The target is a metal-sulfur cluster biosynthetic enzyme from Bacteroidota, or possibly one domain of it. The site is a patch of helices and loops, and the binder is a 120-residue nanobody.

Target sequence: MDPILKEQIEDTIASVMHPAIDLSLTTLGMVKKVVITDDTVEVIFAFPFANIPIANQLIDSVRIPVTNLGAKFSYEVVIMTEEERQRFLQLEASAWKGNQG

Starting nanobody: DVQLVESGGGLVQPGGSLRLSCAASGDISNIVTMGWYRQAPGKQRELVATITSYGTTNYADSVKGRFTISRDNAKNTVYLQMNSLRPEDTAVYYCNALRLIRASLFLDYWGQGTLVTVSS

A model of the two together, with the target as the first chain:
């Protein structure tokens, strides 16, 4: 893949924010791994629990901008380890958007 | 809590158009998806259209190309533009909002519904 496009894709993925937590999916550990080859971007998502209510919305928030840049997109979903989950829960508590005006 | 108020329903001839509105008020900061569902007499409630906080839309196959969901963030309002209406679109249309209270937990909110009748 063109190195300029690869960097643009990486930056795009890193900038995707959670809709209710004021942190990126990458900082939260929800984007666990990004592998870019030839014309394909593979993302491993990690979720703290098996039944996240907005799982598809989170995946699409990464997929759409990546495919808009012209790359093919593939993904897998894994469940966070206990250590990853505890870090996620601390970040969620600290950055939850809540009832703020 | 979240309150949803629908408007814009009514009687319309086949081929006509209506625009539904749903205004959200209250605890709206973490509403991550809003949408429209409908229920015709004797049928189960079915999805019509959704729009996410990212702006991503999704439509039931039966309404694609005829209905458009949109949102006005300043007014906390979602709209359903319904064009080329058919008698089978006759239903009570309900606004729905999904509010996250944690990453793993949501609350659904429903409006009281607005009747759309498509008839000659």
């Amino acid at each position: 893949m063109d190195p300029i496009l690869k960097e643009q894709i990486e930056d795009t993925i890193a900038s995707v924010m959670h809709p209710a937590i004021d942190l990126s999916l990458t900082t939260l550990g929800m984007v666990k791994k990004v592998v870019i080859t030839d014309d394909t971007v593979e993302v491993i998502f990690a979720f703290p629990f098996a039944n996240i209510p907005i799982a598809n919305q989170l995946i699409d928030s990464v997929r759409i901008p990546v495919t808009n840049l012209g790359a093919k997109f593939s993904y897998e979903v894994v469940i966070m380890t206990e250590e990853e989950r505890q870090r996620f829960l601390q970040l969620e508590a600290s950055a939850w958007k809540g009832n703020q005006g | 809590d979240v309150q949803l108020v629908e408007s814009g329903g009514g009687l319309v001839q086949p081929g006509g158009s209506l625009r539904l509105s749903c205004a959200a008020s209250g605890d709206i900061s973490n509403i991550v998806t809003m949408g429209w569902y409908r229920q015709a007499p004797g049928k189960q409630r079915e999805l019509v259209a959704t729009i996410t906080s990212y702006g991503t839309t999704n439509y039931a196959d039966s309404v694609k190309g005829r209905f458009t969901i949109s949102r006005d963030n300043a007014k906390n309002t979602v709209y359903l533009q319904m064009n080329s209406l058919r008698p089978e679109d006759t239903a009570v249309y309900y606004c729905n909002a999904l509010r996250l209270i944690r990453a793993s937990l949501f609350l659904d909110y429903w409006g009281q519904g607005t009747l759309v009748t498509v008839s000659s």

Numbering runs sequentially along each chain, with no antibody scheme. The site takes in the target's loops at Val16 to Ala20, Pro48 to Ile54 and Trp96 to Gln100, plus helical residues including Gln57, Ser61, Ile64 and Glu92. All structures and outcomes here are computed, and none comes from an assay. Each round mutates the best nanobody so far, which I call the parent.

Round 1 combines Thr52 to Ser in CDR2 with Arg99 to Asn in CDR3. Thr52 rests against the target's Gln57, while Arg99 has no lasting contact. Introduced together, they are a predicted setback for binding. The variant has no reliable pose, so its contacts are unknown, and either mutation could be responsible.

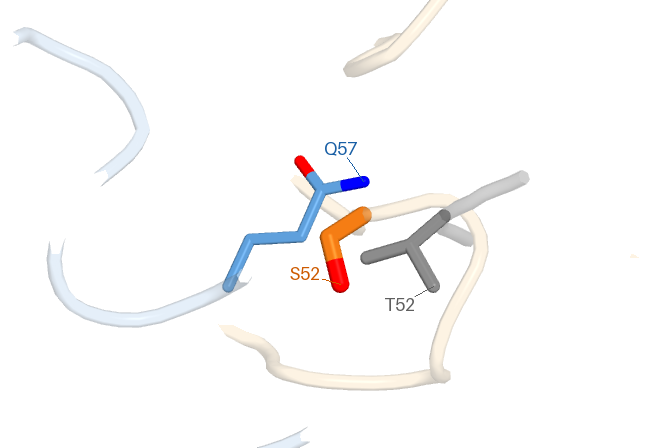
Thr52 to Ser beside the target's Gln57, with the old side chain gray, the new one orange and target residues blue. Only one of the repeated predictions is pictured each time, with dashes for its possible hydrogen bonds; the text follows the consensus of the predictions, so the two can differ.

Round 2 changes CDR1: Ser29 to Ile, Val32 to Asn and Thr33 to Glu. Ser29 grazes the target's Gly98, Val32 sits on its Pro19, and both Thr33 and the Val32 backbone hydrogen-bond to its Gln57. This variant is predicted to perform worse than the parent. No dependable pose emerges. A polar group against the proline ring, or a longer, charged partner for the glutamine, could each be costly.

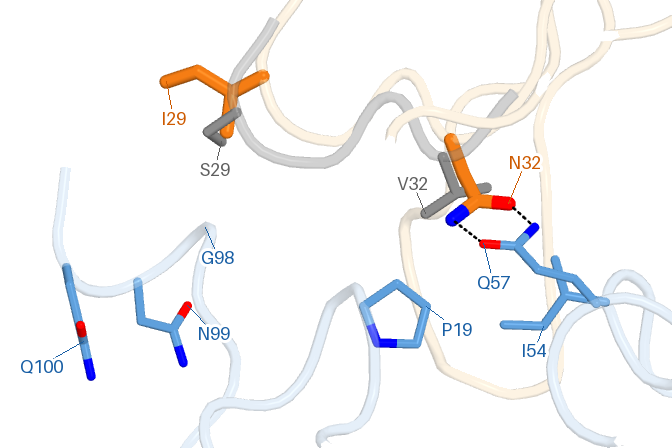
Val32 to Asn and Ser29 to Ile, with target residues including Pro19, Gln57 and Gly98.

Round 3 is Ala103 to Pro in CDR3. The alanine touches the target's Phe88 and makes a backbone hydrogen bond to its Glu92. Versus the parent, this is probably the weaker binder in the modelling. Its placement is uncertain, but proline has no backbone NH, so it presumably cannot donate that bond.

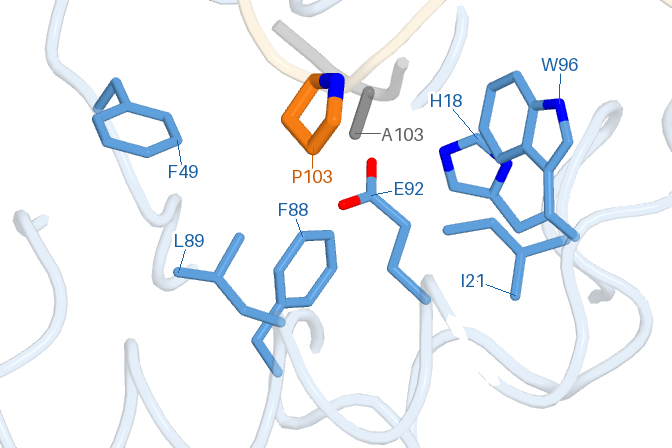
Ala103 to Pro laid onto the parent's pose, near the target's Phe88, Glu92 and Trp96.

Round 4 brings Asn30 to Tyr, Leu98 to Phe and Arg102 to Trp. Asn30 lies against the target's Ala20 and Trp96, Leu98 skims its Ile54, and Arg102 brushes its Glu92 and Trp96. With these in place, the nanobody is expected to bind worse. There is no trustworthy pose; three new aromatic rings may be too much bulk.

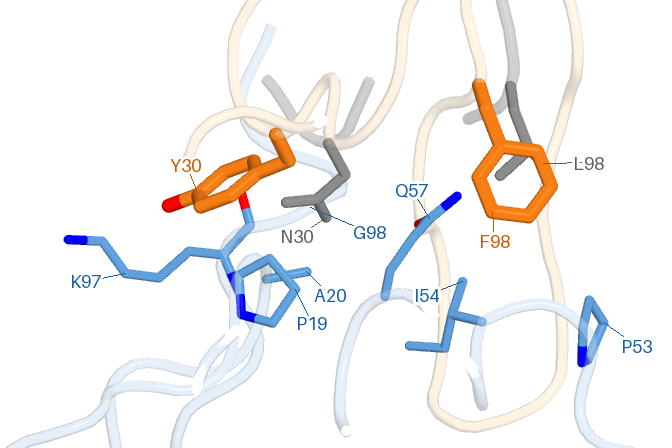
Asn30 to Tyr and Leu98 to Phe, with target residues including Ala20, Ile54 and Lys97.

Round 5 is Ala103 to Ile, replacing the alanine that meets the target's Phe88 and Glu92. The prediction is a regression from the parent, with no settled pose. Isoleucine keeps its backbone NH, so losing the donor cannot explain both substitutions here. The position probably also needs a small side chain that leaves the loop's shape alone.

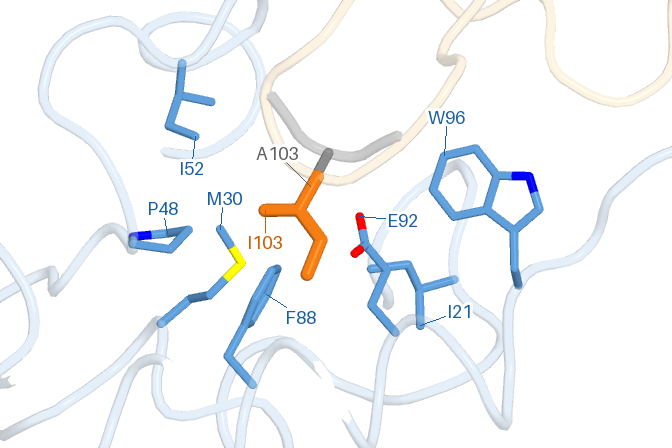
Ala103 to Ile laid onto the parent's pose, among target residues including Phe88, Glu92 and Trp96.

Round 6 makes Asn30 to Arg, Ser104 to Arg and Leu105 to Pro. Asn30 contacts the target's Ala20 and Trp96, Ser104 its Phe49, and Leu105 only just reaches its Pro53. What they produce is weaker predicted binding, without a clear pose. Long, charged arginines may fit these largely nonpolar spots poorly, or the proline may distort CDR3.

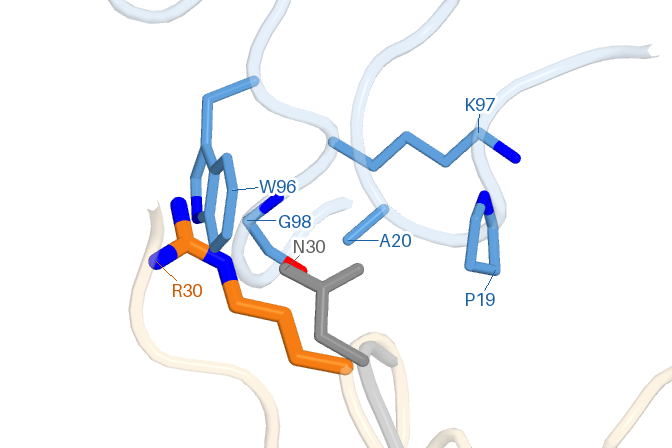
Asn30 to Arg laid onto the parent's pose, near the target's Ala20, Trp96 and Lys97.

Round 7 is Ser29 to Gly, Thr52 to Gln and Tyr54 to Arg. Ser29 is just within reach of the target's Gly98, and Thr52 leans on its Gln57. Tyr54 hydrogen-bonds to the target's Met17 backbone and lies against its Pro19, Gln57 and Ser61. The set is a computed setback, and the variant cannot be placed reliably. I suspect the tyrosine, which has the most contacts to lose, but it is not tested alone here.

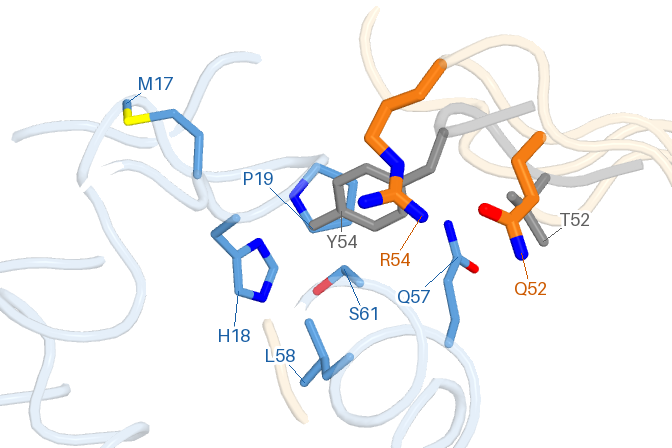
Tyr54 to Arg and Thr52 to Gln, with target residues including Met17, Pro19, Gln57 and Ser61.

Round 8 pairs Thr52 to Asn with Arg102 to Ser. The threonine touches the target's Gln57, and the arginine lightly meets its Glu92 and Trp96. This variant is predicted to perform far better than the parent and takes its place. Both new residues keep the same partners, so the contacts do not explain the jump. Asparagine's short amide may suit the neighbouring glutamine, but the pair shares the credit.

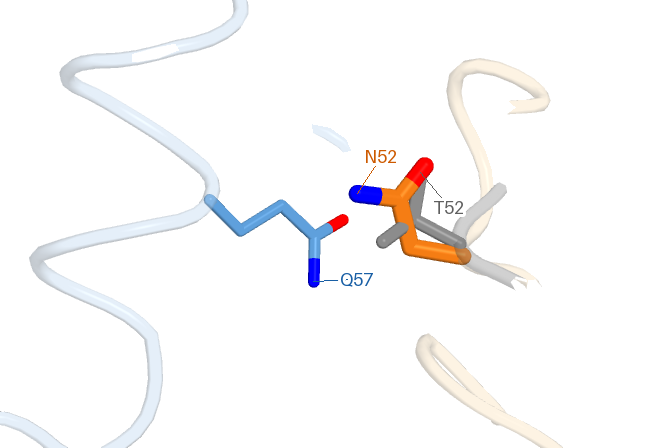
Thr52 to Asn next to the target's Gln57.

Round 9 tries Ile28 to Thr, Ala103 to Pro and Leu105 to Gly. Ile28 has no persistent contact, Ala103 meets the target's Phe88 and Glu92, and Leu105 grazes its Pro53. Versus the new parent, this is probably a much weaker binder, going by the prediction. The pose is unresolved. Proline is the likely problem, given its showing alone in round 3.

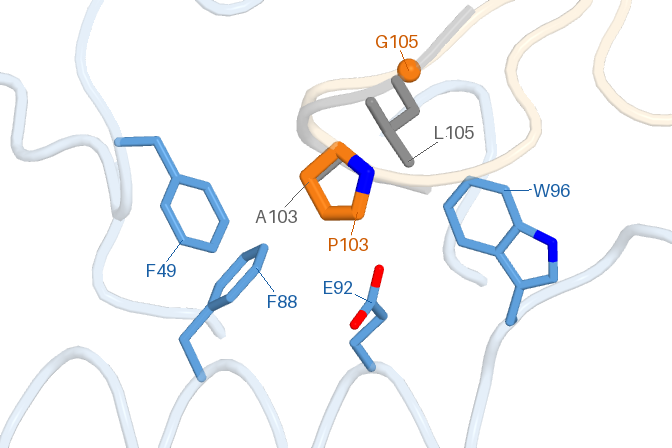
Ala103 to Pro and Leu105 to Gly, with the target's Phe49, Phe88, Glu92 and Trp96.

Round 10 is Asn30 to Ser with Tyr54 to Lys. In this parent, Asn30 rests on the target's Trp96, while Tyr54 spans its Met17, Pro19, Gln57 and Ser61. With both in place, the nanobody is expected to bind far worse. No convincing pose results. A flexible lysine seems a poor substitute for a flat ring with a hydroxyl, though the serine may contribute.

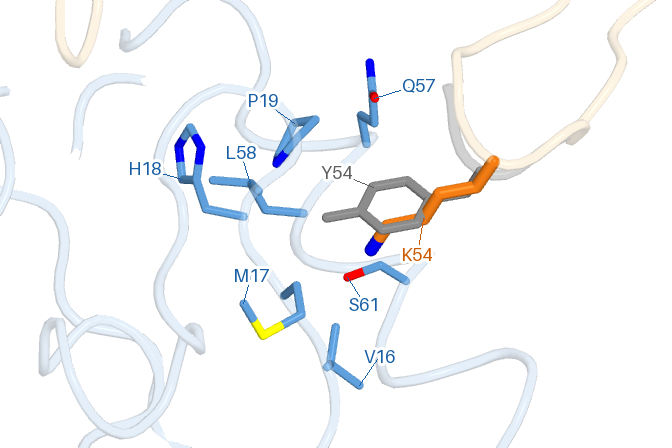
Tyr54 to Lys laid onto the parent's pose, near the target's Met17, Pro19, Gln57 and Ser61.

Round 11 combines Asn30 to Tyr, Val32 to Ala and Tyr54 to Val. Asn30 touches the target's Trp96, and the other two both contact its Pro19 and Gln57. The computed result is a large regression, with no firm pose. Shrinking both residues that cover the proline plausibly leaves a gap, and the added tyrosine may crowd its neighbours.

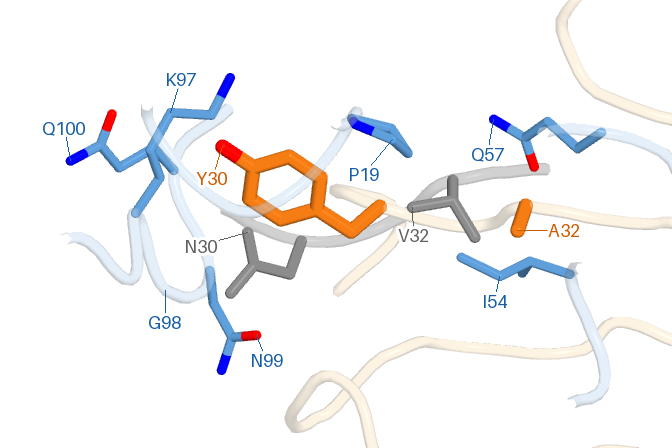
Asn30 to Tyr and Val32 to Ala, with target residues including Pro19, Gln57 and Lys97.

Round 12 makes just Ala103 to Pro and Leu105 to Gly, at the positions facing the target's Phe88 and Glu92 and its Pro53, respectively. They produce much weaker predicted binding and no reliable pose. Evidently the loss in round 9 does not require the Ile28 mutation.

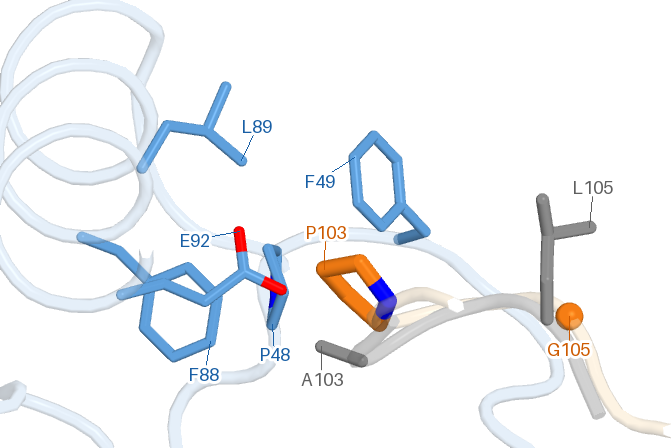
Ala103 to Pro and Leu105 to Gly, with target residues including Phe49, Phe88 and Glu92.

Round 13 is Asn30 to Thr, Ser102 back to Arg, and Leu105 to Gly. Asn30 sits on the target's Trp96, Ser102 skims its Glu92 and Trp96, and Leu105 brushes its Pro53. Together they are a predicted improvement, and this becomes the parent.

Thr30 contacts the target's Ala20, Trp96 and Lys97. Arg102 lies along its Glu92, Ala93 and Trp96 and hydrogen-bonds to its Gln100, while Gly105 still grazes its Pro53. Ser29 gains a hydrogen bond to the target's Lys97 backbone, and Ser104 reaches the target's Ile52. In exchange, Ser53 loses its bond to the target's Gln57, and Leu100 leaves the target's Pro53 and Trp96. A closer fit around the target's Trp96 loop may explain the gain, though no mutation is isolated. The result also points to Asn52 as the useful part of round 8, and to proline as the harmful part of round 12.

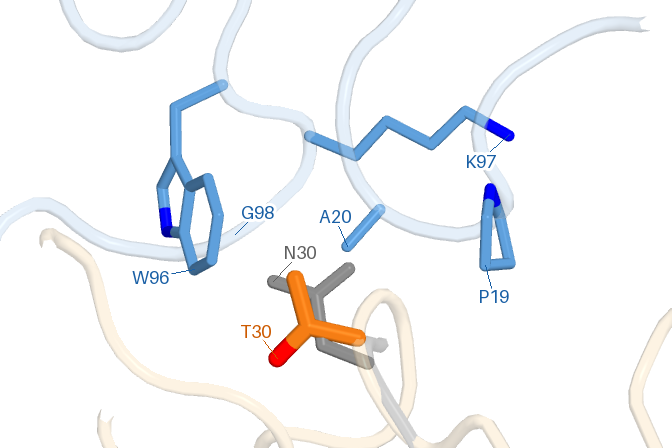
Asn30 to Thr, with target residues including Ala20, Trp96 and Lys97.

Round 14 is Ser104 to Val, where the serine touches the target's Phe49 and Ile52. The variant is predicted to perform worse than the parent. Valine keeps both partners, so the contacts offer no explanation. Its branched side chain may strain the loop, even beside such hydrophobic neighbours.

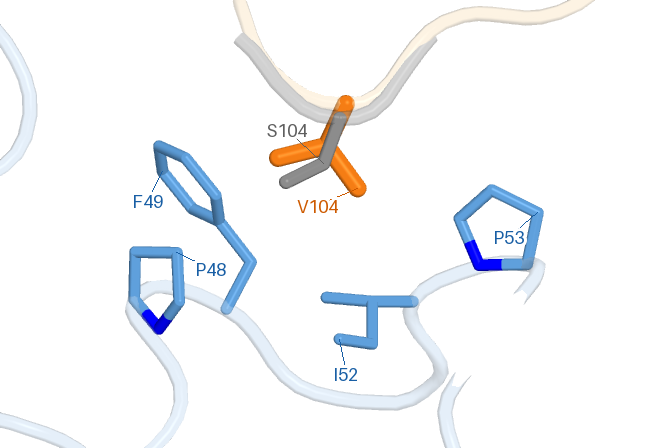
Ser104 to Val, with the target's Pro48, Phe49, Ile52 and Pro53.

Round 15 pairs Asn52 to Gln with Leu100 to Asn. Asn52 meets the target's Gln57, and Leu100 nestles against its Ala20 and Ile54. Versus the parent, the modelled variant is probably far weaker, and its pose is uncertain. An amide is a poor match for the leucine's greasy patch, and glutamine may be too long at position 52. Either could account for it.

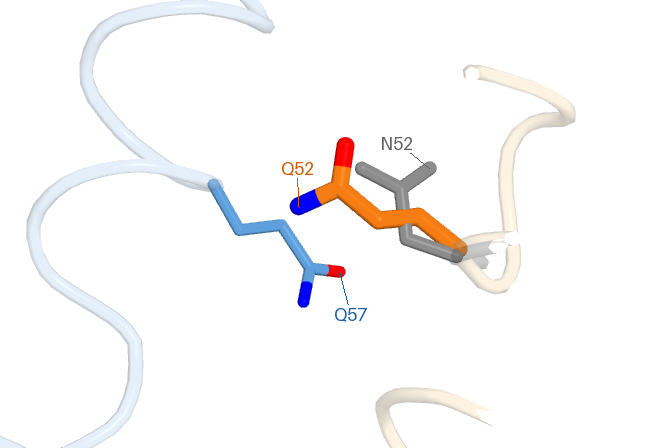
Asn52 to Gln laid onto the parent's pose, beside the target's Gln57.

Round 16 is Phe106 to Ser in CDR3, where the ring rests on the target's Pro53. With serine in place, the nanobody is expected to bind better, and it becomes the parent. Ser106 still touches that proline, and Leu100 regains its own contact with it. Removing the ring plausibly lets the loop settle closer.

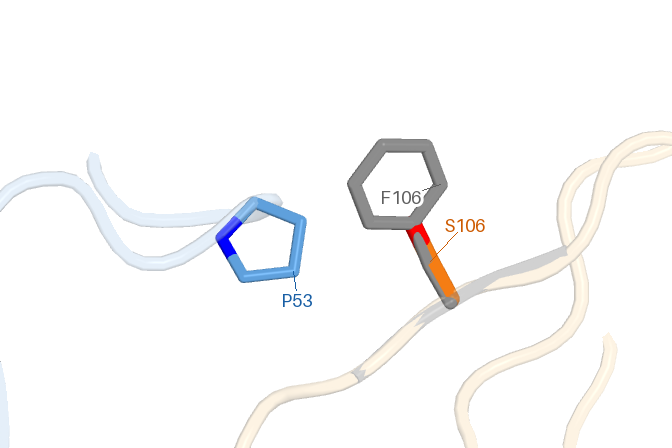
Phe106 to Ser beside the target's Pro53.

Round 17 is Tyr54 to Glu, replacing the residue that bonds to the target's Met17 backbone and covers its Pro19, Gln57 and Ser61. The prediction is a regression from the parent. Glu54 retains only the Ser61 contact. Val32 and Thr33 also lose their hydrogen bonds to the target's Gln57, although Ser53 recovers one. This suggests the tyrosine both makes its own contacts and helps keep CDR1 seated.

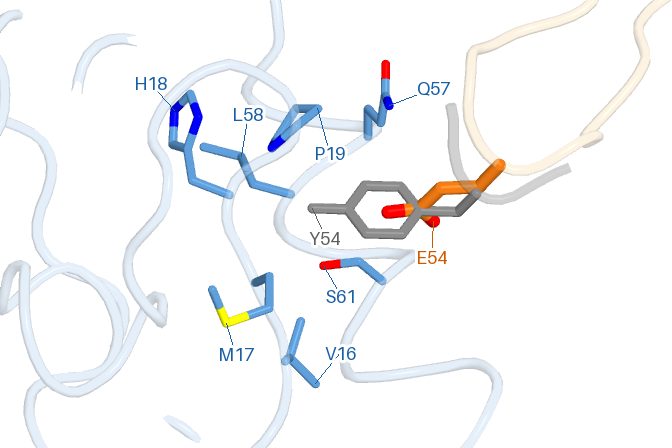
Tyr54 to Glu, with target residues including Met17, Pro19, Gln57 and Ser61.

Round 18 combines Asp27 to Tyr with Thr56 to Asp. The old residues only graze the target, at its Asn99 and Ile64 respectively. They leave predicted binding essentially unaltered, so the parent stays. Tyr27 has no lasting contact, while Asp56 sits more firmly on the target's Ile64. These look like tolerant edge positions, though opposing effects could cancel.

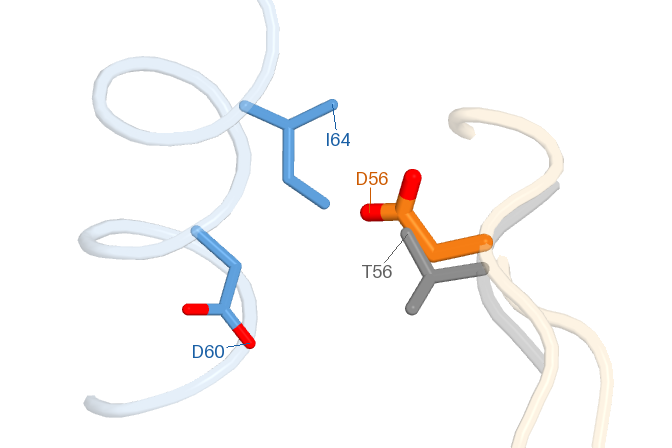
Thr56 to Asp, with the target's Asp60 and Ile64.

Round 19 is Ser29 to Asp and Thr30 to Asp. Ser29 hydrogen-bonds to the target's Lys97 backbone, and Thr30 contacts its Ala20, Trp96 and Lys97. The pair is a major predicted setback, with no dependable pose. Despite the nearby lysine, two carboxylates probably suit a backbone contact and a largely nonpolar surface badly.

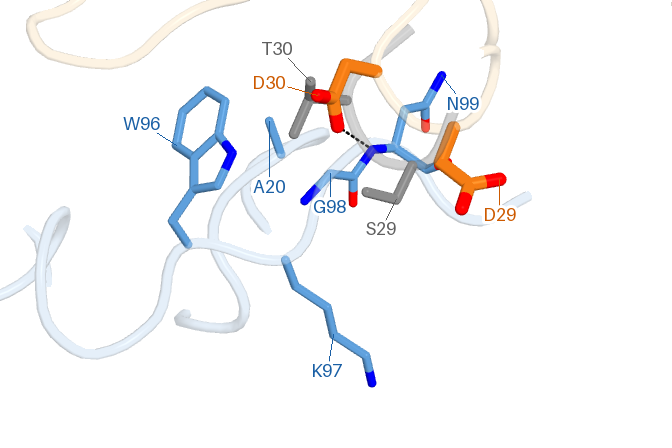
Thr30 to Asp and Ser29 to Asp, with target residues including Ala20, Trp96 and Lys97.

The best design overall is the one from round 16, carrying Asn30 to Thr, Thr52 to Asn, Leu105 to Gly and Phe106 to Ser. It is predicted to bind far better than the start, with a confidently modelled interface.

Final nanobody: DVQLVESGGGLVQPGGSLRLSCAASGDISTIVTMGWYRQAPGKQRELVATINSYGTTNYADSVKGRFTISRDNAKNTVYLQMNSLRPEDTAVYYCNALRLIRASGSLDYWGQGTLVTVSS

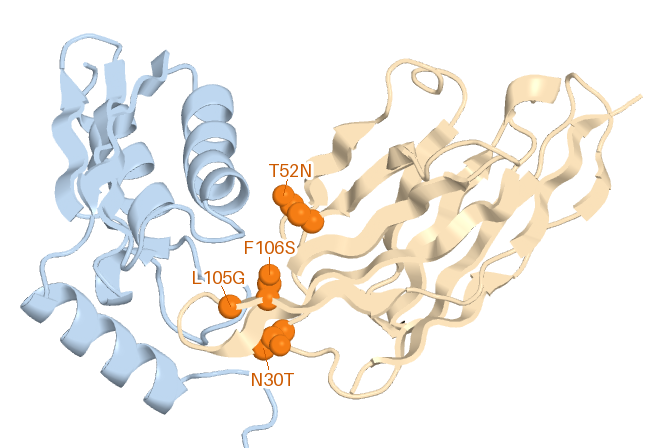
The whole final complex, with the target pale blue, the binder pale orange and the side chains that differ from the start as orange spheres.

So what does this target want? Around its Pro19 and Gln57, the predictions favor Tyr54, whose ring packs while it hydrogen-bonds to the target's Met17 backbone. Beside it they favor a nonpolar Val32 and short polar residues, Thr33 and Asn52. Along the target's Trp96 and Lys97, they favor the small, uncharged Ser29 and Thr30. In CDR3, the preferred arrangement has hydrophobic Leu100 on the target's Ala20, Pro53 and Ile54, Arg102 along its Glu92 and Trp96, and Ala103 free to make a backbone bond to that glutamate. Serines at 104 and 106 suit the target's Phe49 to Pro53 stretch, with glycine accepted between them.

The predictions argue against proline or bulk at binder position 103, replacing Tyr54, and paired acids at 29 and 30. They also warn against assuming that a hydrophobic patch wants a bigger hydrophobic partner, since serine beats valine at 104 and phenylalanine at 106. The preferences at 54, 103, 104 and 106 rest on single mutations; the others come from combinations and are less certain.